# Side-chain substitutions in a helical minibinder against a small secreted fungal protein

The starting design is a 94-residue helical minibinder set against a small secreted protein from leotiomyceta, whose sequence here may represent a single domain. All structures and binding outcomes described here are computed, and none is measured.

Target: MRFSITSAVAVLAGLTTSASAFVMTTYSDIHCKDTVQDVNVWDSTCATWPKGFKSFKITTWGGTHQRAYFFAPGNCGNLFTAIGKGYVDSTTHDFELGGCYNFDNTAINAVASYSA

Starting design: QSNESLLEEMIKIVRAIKSKAKSDKKRLVSYFESLKEAISEEDKKLFLKSLKKAAKVLAKLAKEVKKESAENPDVDIDLVVDLKIAFKRFLKNQ

Predicted structure:
């Protein structure tokens, strides 16, 4: 693409860039007992895992209006196919800090987040 | 994620949005299709025109869905949030 769209984009979208991450602990079981690792999920990134995890706890809030998307397949290609989603910032938060969450027995193999 | 893939994702989201604003939904899909064409044909004029119109109609649709969701709990504002995020991702690719 060879276009310059900066002026139109800045006016219409109101975009802000943020180097924000939320942190979660991931678990191999559905009840947050078998710890796998702590994960930083940076805004506008896609983290993937070959084996995945089955439950998680948010341990650190993300940036303002940061919204997480959880995927069963190991890619973040289509937000419409997420098996779970919600805000991970301190104001809107759809997940409580330290609360254990899962999507039944479905493994989560990719997580992305974006600022809404 | 490619420009075409993001535009296709946005079209799917618009079609899934429950709203009485059917004309705005149709226009938005049409502008996203025009963006696909403009990218394929390397048509800068069509691209900028379509982008401007898409952004305006997206904002209008978002206001109507928000208004509807306040009166009808079956209207899902989350799809509008998803659409805005996909549009921001598209803009970042440019």
């Amino acid at each position: 693409m060879r276009f310059s769209i900066t002026s139109a984009v800045a006016v219409l979208a109101g975009l802000t860039t943020s180097a924000s991450a939320f942190v979660m602990t991931t678990y191999s079981d559905i009840h947050c007992k078998d710890t796998v690792q702590d994960v930083n999920v940076w805004d506008s990134t896609c983290a993937t895992w070959p084996k995945g995890f089955k439950s998680f706890k948010i341990t650190t809030w993300g940036g303002t209006h940061q919204r997480a998307y959880f995927f069963a397949p190991g890619n973040c290609g289509n937000l419409f196919t997420a098996i779970g989603k919600g805000y991970v910032d301190s104001t809107t938060h759809d997940f409580e800090l330290g609360g254990c969450y899962n999507f039944d027995n479905t493994a989560i193999n990719a997580v992305a987040s974006y600022s809404a | 994620q490619s420009n075409e893939s993001l535009l296709e994702e946005m079209i799917k989201i618009v079609r899934a949005i429950k709203s009485k604003a059917k004309s705005d939904k149709k226009r938005l899909v049409s502008y996203f299709e025009s963006l696909k064409e403009a990218i394929s044909e390397e048509d800068k004029k069509l691209f900028l025109k379509s982008l401007k119109k898409a952004a305006k109609v997206l904002a209008k649709l978002a206001k109507e869905v928000k208004k509807e969701s306040a009166e009808n709990p079956d209207v899902d504002i989350d799809l509008v949030v998803d659409l805005k995020i996909a549009f921001k991702r598209f803009l970042k690719n440019q």

On binder helix 4, Asp82 forms salt bridges with target Arg67 and Lys85 and a hydrogen bond with Tyr69, while Ile85 rests against target Tyr69, Leu79 and Tyr114. On the same helix, Val81 meets target Ala116, Arg89 meets target Tyr114, and Lys88 hydrogen-bonds to the backbone of target Ser115.

Binder Gln1 and the helix 1 residues Glu9 and Ile13 lie against target Gly77, Asn78 and Phe80, respectively. Helices 2 and 3 and the binder's last residue touch the target's N-terminal stretch. Each step makes one substitution in the running best, initially this design.

1. I39V, in helix 2, scores about level with the starting design. Binder Ile39 contacts target Met1, whereas the shorter valine only grazes target Phe3, suggesting that the Met1 contact matters little. Isoleucine is retained.

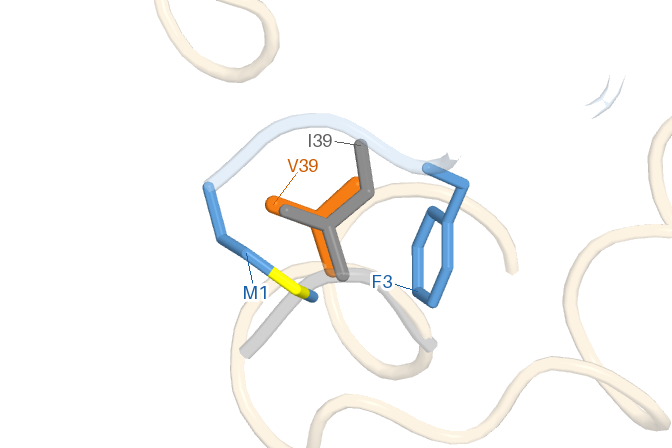
I39V is shown near target Met1 and Phe3, with the old binder overlaid on the new pose, the old side chain gray, the new one orange and target residues blue. In every panel, a dashed line is a polar contact in that particular model; the description keeps to bonds found in a majority of the models.

2. D78Y, in helix 4, lowers predicted affinity. Binder Asp78 lies just within reach of target Arg67, and the tyrosine variant cannot be placed reliably on the target. Losing a negative charge near arginine may be responsible, and aspartate stays.

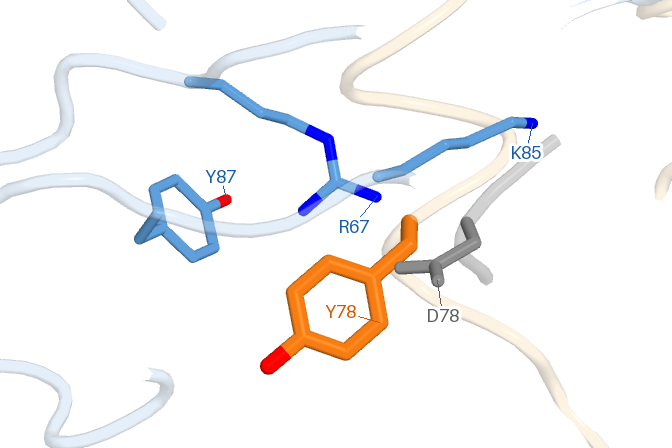
D78Y is shown with target Arg67, Lys85 and Tyr87.

3. With D78Q, computed binding goes down. Glutamine is closer to aspartate in size and remains polar, yet the light contact with target Arg67 again gives way to an uncertain binding mode. This points toward charge as the feature worth keeping.

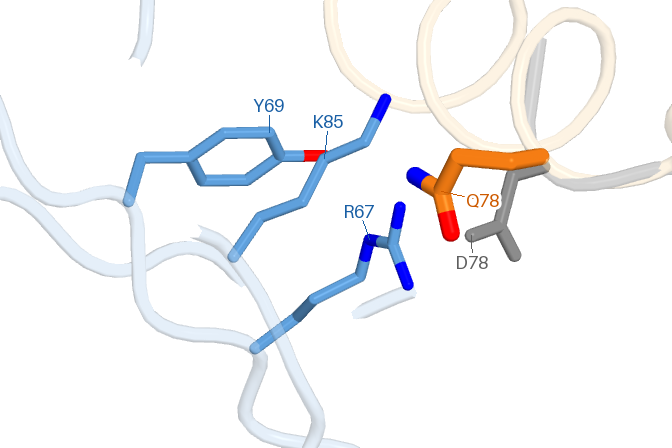
D78Q is overlaid on the earlier pose beside target Arg67, Tyr69 and Lys85.

4. E9L, in helix 1, is predicted to be deleterious. Binder Glu9 lies against target Asn78, while the leucine variant finds no dependable placement. A hydrocarbon side chain probably suits this polar loop poorly. The starting design remains the running best.

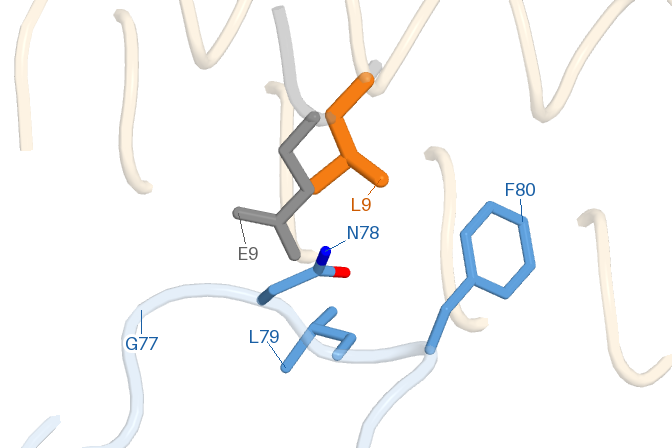
E9L is shown with target Gly77, Asn78, Leu79 and Phe80.

5. I13F scores far above the starting design. Where binder Ile13 touches only target Phe80, phenylalanine reaches both Leu79 and Phe80, and binder Lys12 also comes against Phe80. The broad aromatic ring appears to cover this hydrophobic helical patch more fully. The variant becomes the running best.

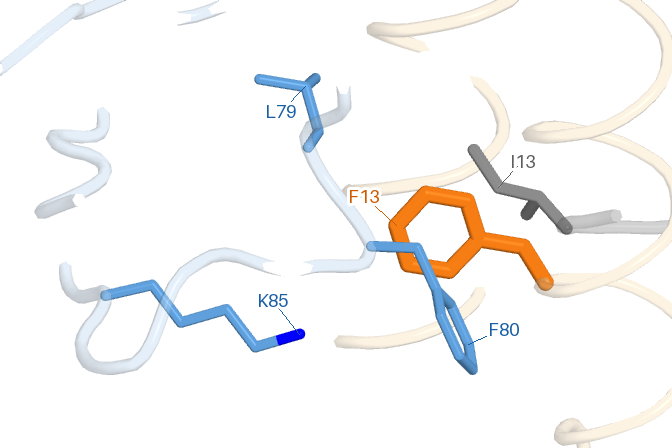
I13F is shown with target Leu79, Phe80 and Lys85.

6. L91I, late in helix 4, is predicted to be neutral. In the running best, binder Leu91 touches target Leu12, but isoleucine has no consistent partner, and binder Phe47 and Leu48 lose contact with target Ile5. As in step 1, the target's N-terminal stretch seems to contribute little. Leucine is kept.

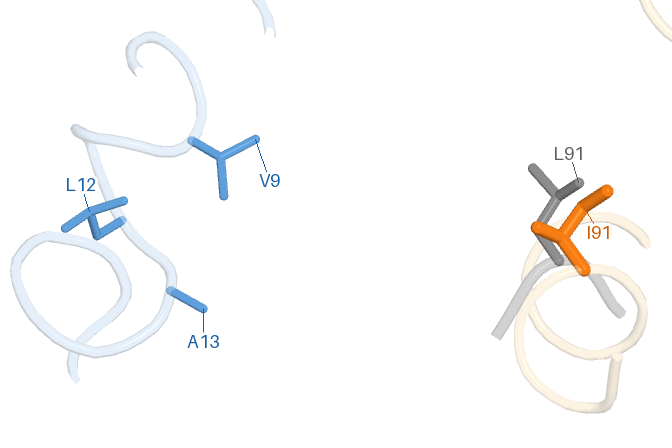
L91I is shown with target Val9, Leu12 and Ala13.

7. Predicted affinity is lower with V81M. Binder Val81 contacts target Ala116, and methionine keeps that contact while extending to target Tyr87. The contacts alone do not explain the decline, although confining a longer, flexible side chain may carry a cost. Valine stays.

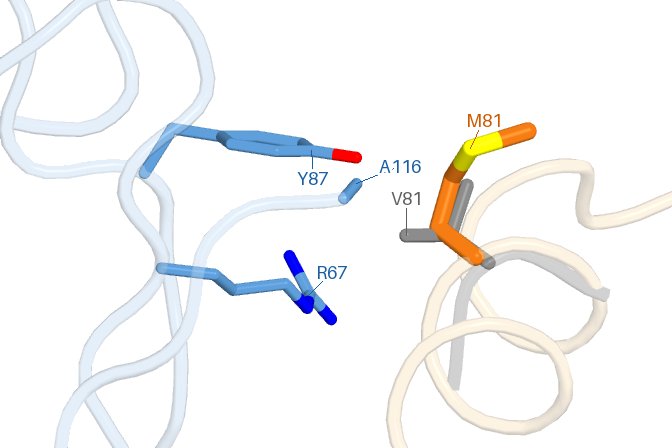
V81M is shown with target Arg67, Tyr87 and Ala116.

8. A86L, in helix 4, scores below the running best. Leucine presses against target Leu79, which alanine only brushes. However, target Arg67 exchanges its contacts with binder Asp78 and Ile85 for one with Val81, and binder Phe47 leaves target Ile5. The added bulk may disturb the seating of the helix, and alanine is retained.

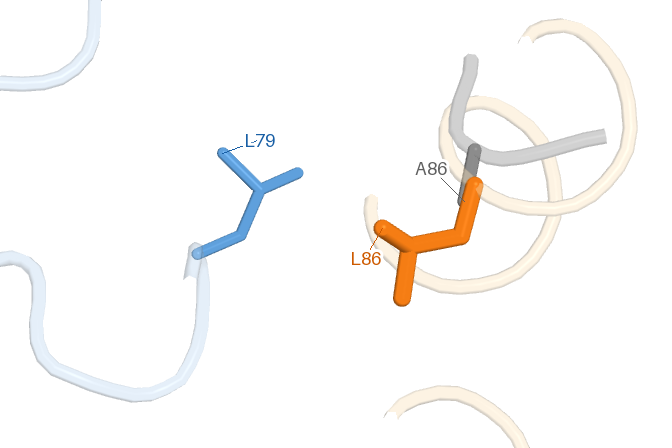
A86L is shown with target Leu79.

9. Computed binding goes down sharply with V81W. Tryptophan adds target His65 and Tyr87 to valine's contact with Ala116, and binder Lys88 reaches target Leu15. Meanwhile, binder Asp78 loses target Arg67, and binder Leu48 loses target Ile5. Together with step 7, this suggests that position 81 tolerates bulk poorly, even when it brings new contacts. The running best still carries only I13F.

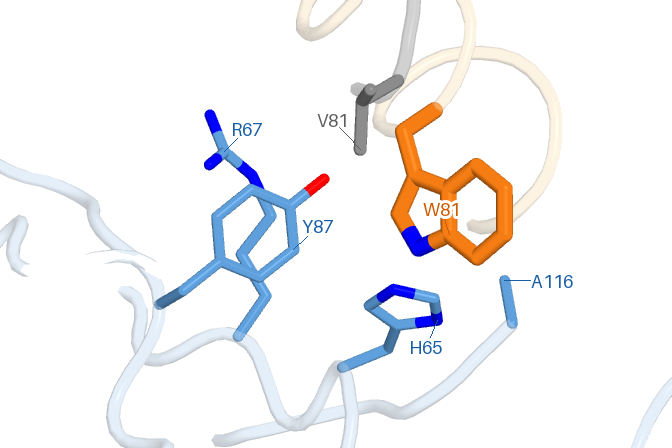
V81W is shown with target His65, Arg67, Tyr87 and Ala116.

10. E9Q is predicted to be beneficial. In the running best, binder Glu9 contacts target Asn78 and Leu79 and hydrogen-bonds to the Leu79 backbone. Glutamine keeps that bond and the Asn78 contact, and adds a bond to the backbone of target Gly77. Its amide can both donate and accept hydrogen bonds, which plausibly suits this backbone, whereas the leucine side chain of step 4 can do neither. E9Q is carried forward with I13F.

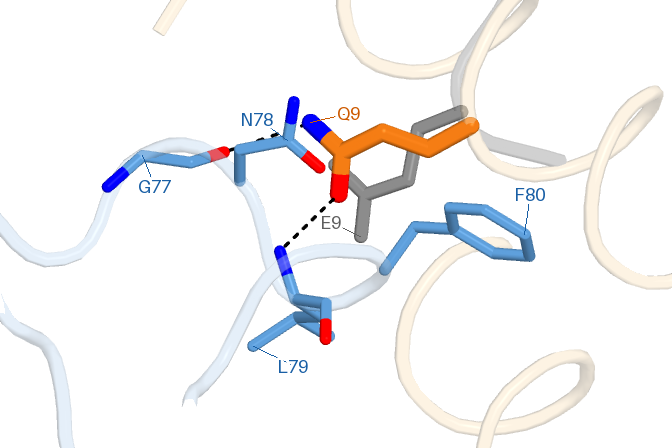
E9Q is shown with target Gly77, Asn78, Leu79 and Phe80.

11. D78Q, now made in the E9Q/I13F background, scores far below the running best. Binder Asp78 here rests against target Arg67, and glutamine once more leaves the complex without a trustworthy arrangement. The penalty exceeds that of step 3, perhaps because aspartate is now more closely engaged. It is retained.

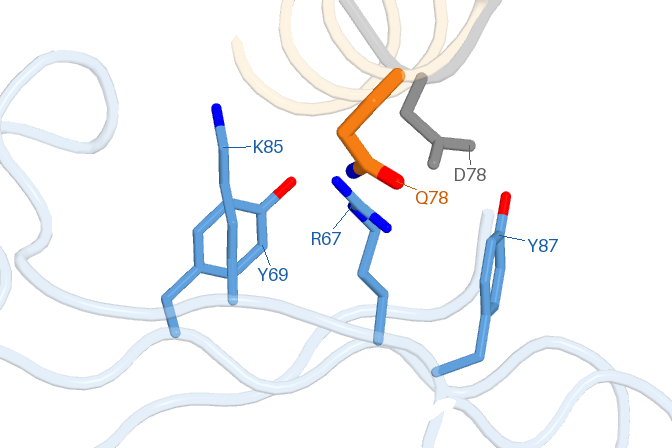
D78Q is overlaid on the earlier pose beside target Arg67, Tyr69, Lys85 and Tyr87.

12. Predicted affinity is much lower with D82F. The salt bridges from binder Asp82 to target Arg67 and Lys85 vanish, as does its hydrogen bond to Tyr69. The binder shifts, placing the new ring against target Leu79 and Phe80 and its own Lys66 against target His65 and Ala116. Binder Gln1 and Gln9 lose their bonds to target Gly77. Asp82, which stays, thus appears to hold the wider interface in register.

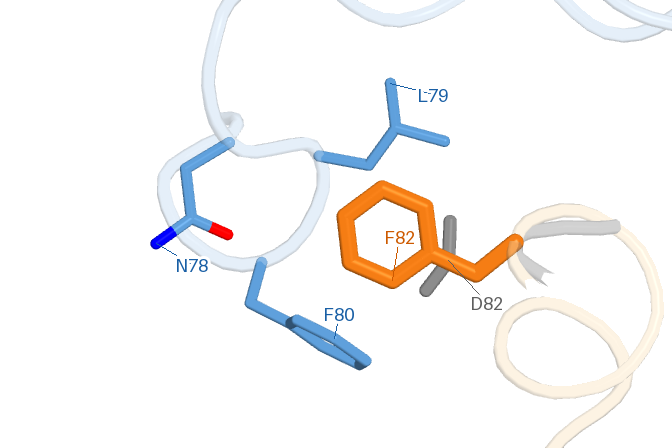
D82F is shown with target Asn78, Leu79 and Phe80, with the old binder overlaid on the new pose.

13. D82R is predicted to be strongly deleterious. A positive side chain replaces the carboxylate that bridges target Arg67 and Lys85, and no convincing docked arrangement emerges. Both replacements at position 82 suggest a need for negative charge, with arginine probably adding repulsion. The running best is unchanged.

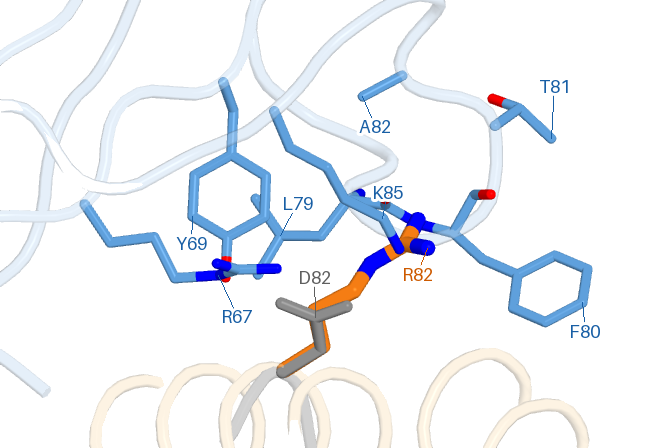
D82R is overlaid on the earlier pose among target residues including Arg67, Tyr69 and Lys85.

14. With R89F, computed binding goes down steeply. Binder Arg89 lies along target Tyr114 and hydrogen-bonds both to it and to the backbone of target Cys76. Phenylalanine forms neither bond and only skims Tyr114. The site seems to need the reach and polar tip of arginine, which is kept.

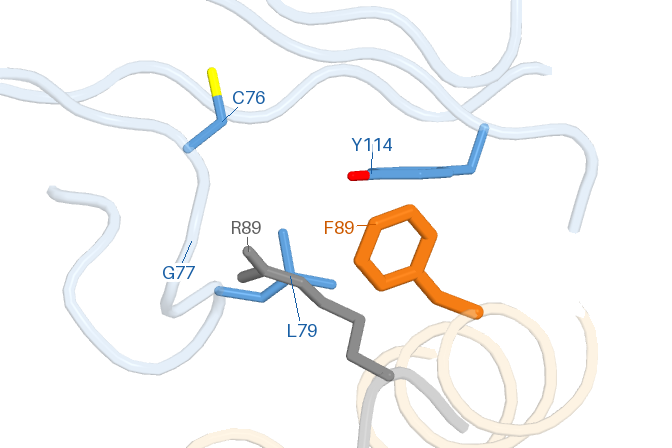
R89F is shown with target Cys76, Gly77, Leu79 and Tyr114.

15. D78S scores far below the running best. Serine scarcely reaches target Arg67, the partner of aspartate, and binder Val81 now contacts that arginine. Large, medium and small neutral replacements have all lowered predicted affinity, supporting an electrostatic role for binder Asp78 even though no salt bridge is modelled. Aspartate stays.

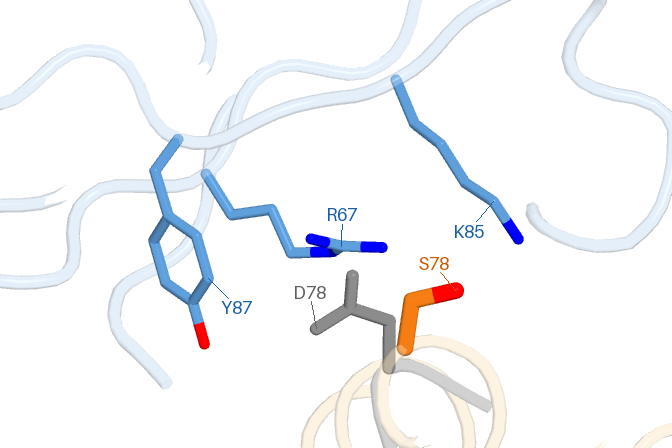
D78S is shown with target Arg67, Lys85 and Tyr87.

16. Predicted affinity is higher with K12Q, in helix 1. Glutamine preserves lysine's contact with target Phe80 and adds a hydrogen bond to target Asn78, while binder Ala16 also settles against Phe80. The neutral amide may help the helix sit more snugly at the polar edge of the hydrophobic patch. K12Q joins the running best.

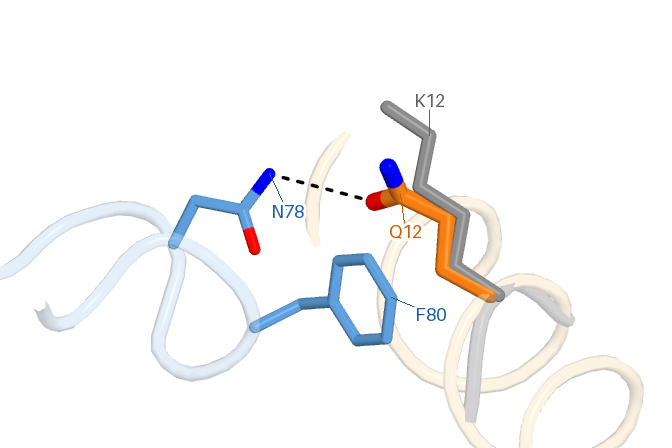
K12Q is shown with target Asn78 and Phe80, with the old binder overlaid on the new pose.

17. F13Y sends computed binding down markedly and is not kept. Tyrosine retains phenylalanine's contact with target Phe80 but loses Leu79. Binder Arg89 also loses target Leu79, and binder Asp78 loses the packing and hydrogen bond it now has with target Tyr87, although binder Leu91 gains target Val9. The added hydroxyl is probably hard to accommodate against a nonpolar surface.

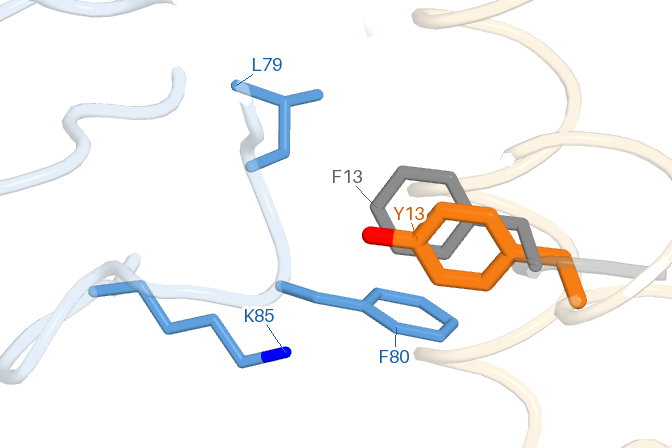
F13Y is shown with target Leu79, Phe80 and Lys85.

The best design overall is E9Q/K12Q/I13F, which scores far above the starting design and has a confidently predicted interface.

Final design: QSNESLLEQMIQFVRAIKSKAKSDKKRLVSYFESLKEAISEEDKKLFLKSLKKAAKVLAKLAKEVKKESAENPDVDIDLVVDLKIAFKRFLKNQ

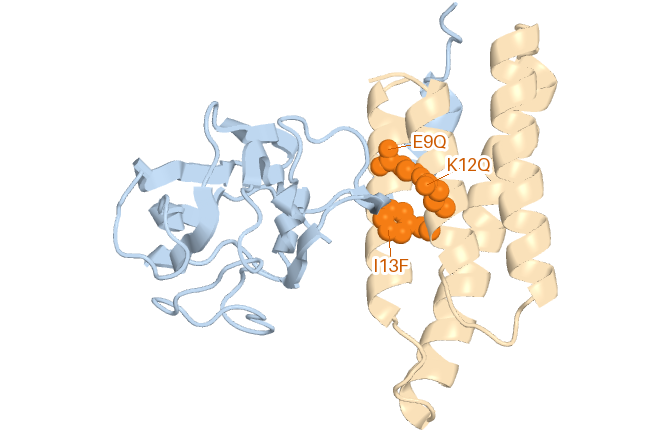
The final complex is shown with the target in pale blue, the binder in pale orange and the E9Q/K12Q/I13F side chains as orange spheres.

Against this target, the predictions favor an interface carried by binder helices 1 and 4. On helix 1, they favor phenylalanine at position 13, over isoleucine or tyrosine, to cover target Leu79 and Phe80, with binder Ala16 alongside. Glutamines at positions 9 and 12 supply hydrogen bonds, the first to the backbone of target Gly77 and Leu79 and the second to target Asn78.

On helix 4, the predictions favor aspartate at position 82 for target Arg67, Lys85 and Tyr69, and at position 78 for target Arg67 and Tyr87. Arginine at position 89 bonds to target Cys76 and Tyr114. Binder Ile85 provides hydrophobic packing in the middle of the site, though it is never varied. The changes to avoid are removing either negative charge, replacing binder Arg89 or the polar residue at position 9 with a hydrophobic side chain, and adding bulk at positions 81 and 86, where new contacts come with lower predicted affinity.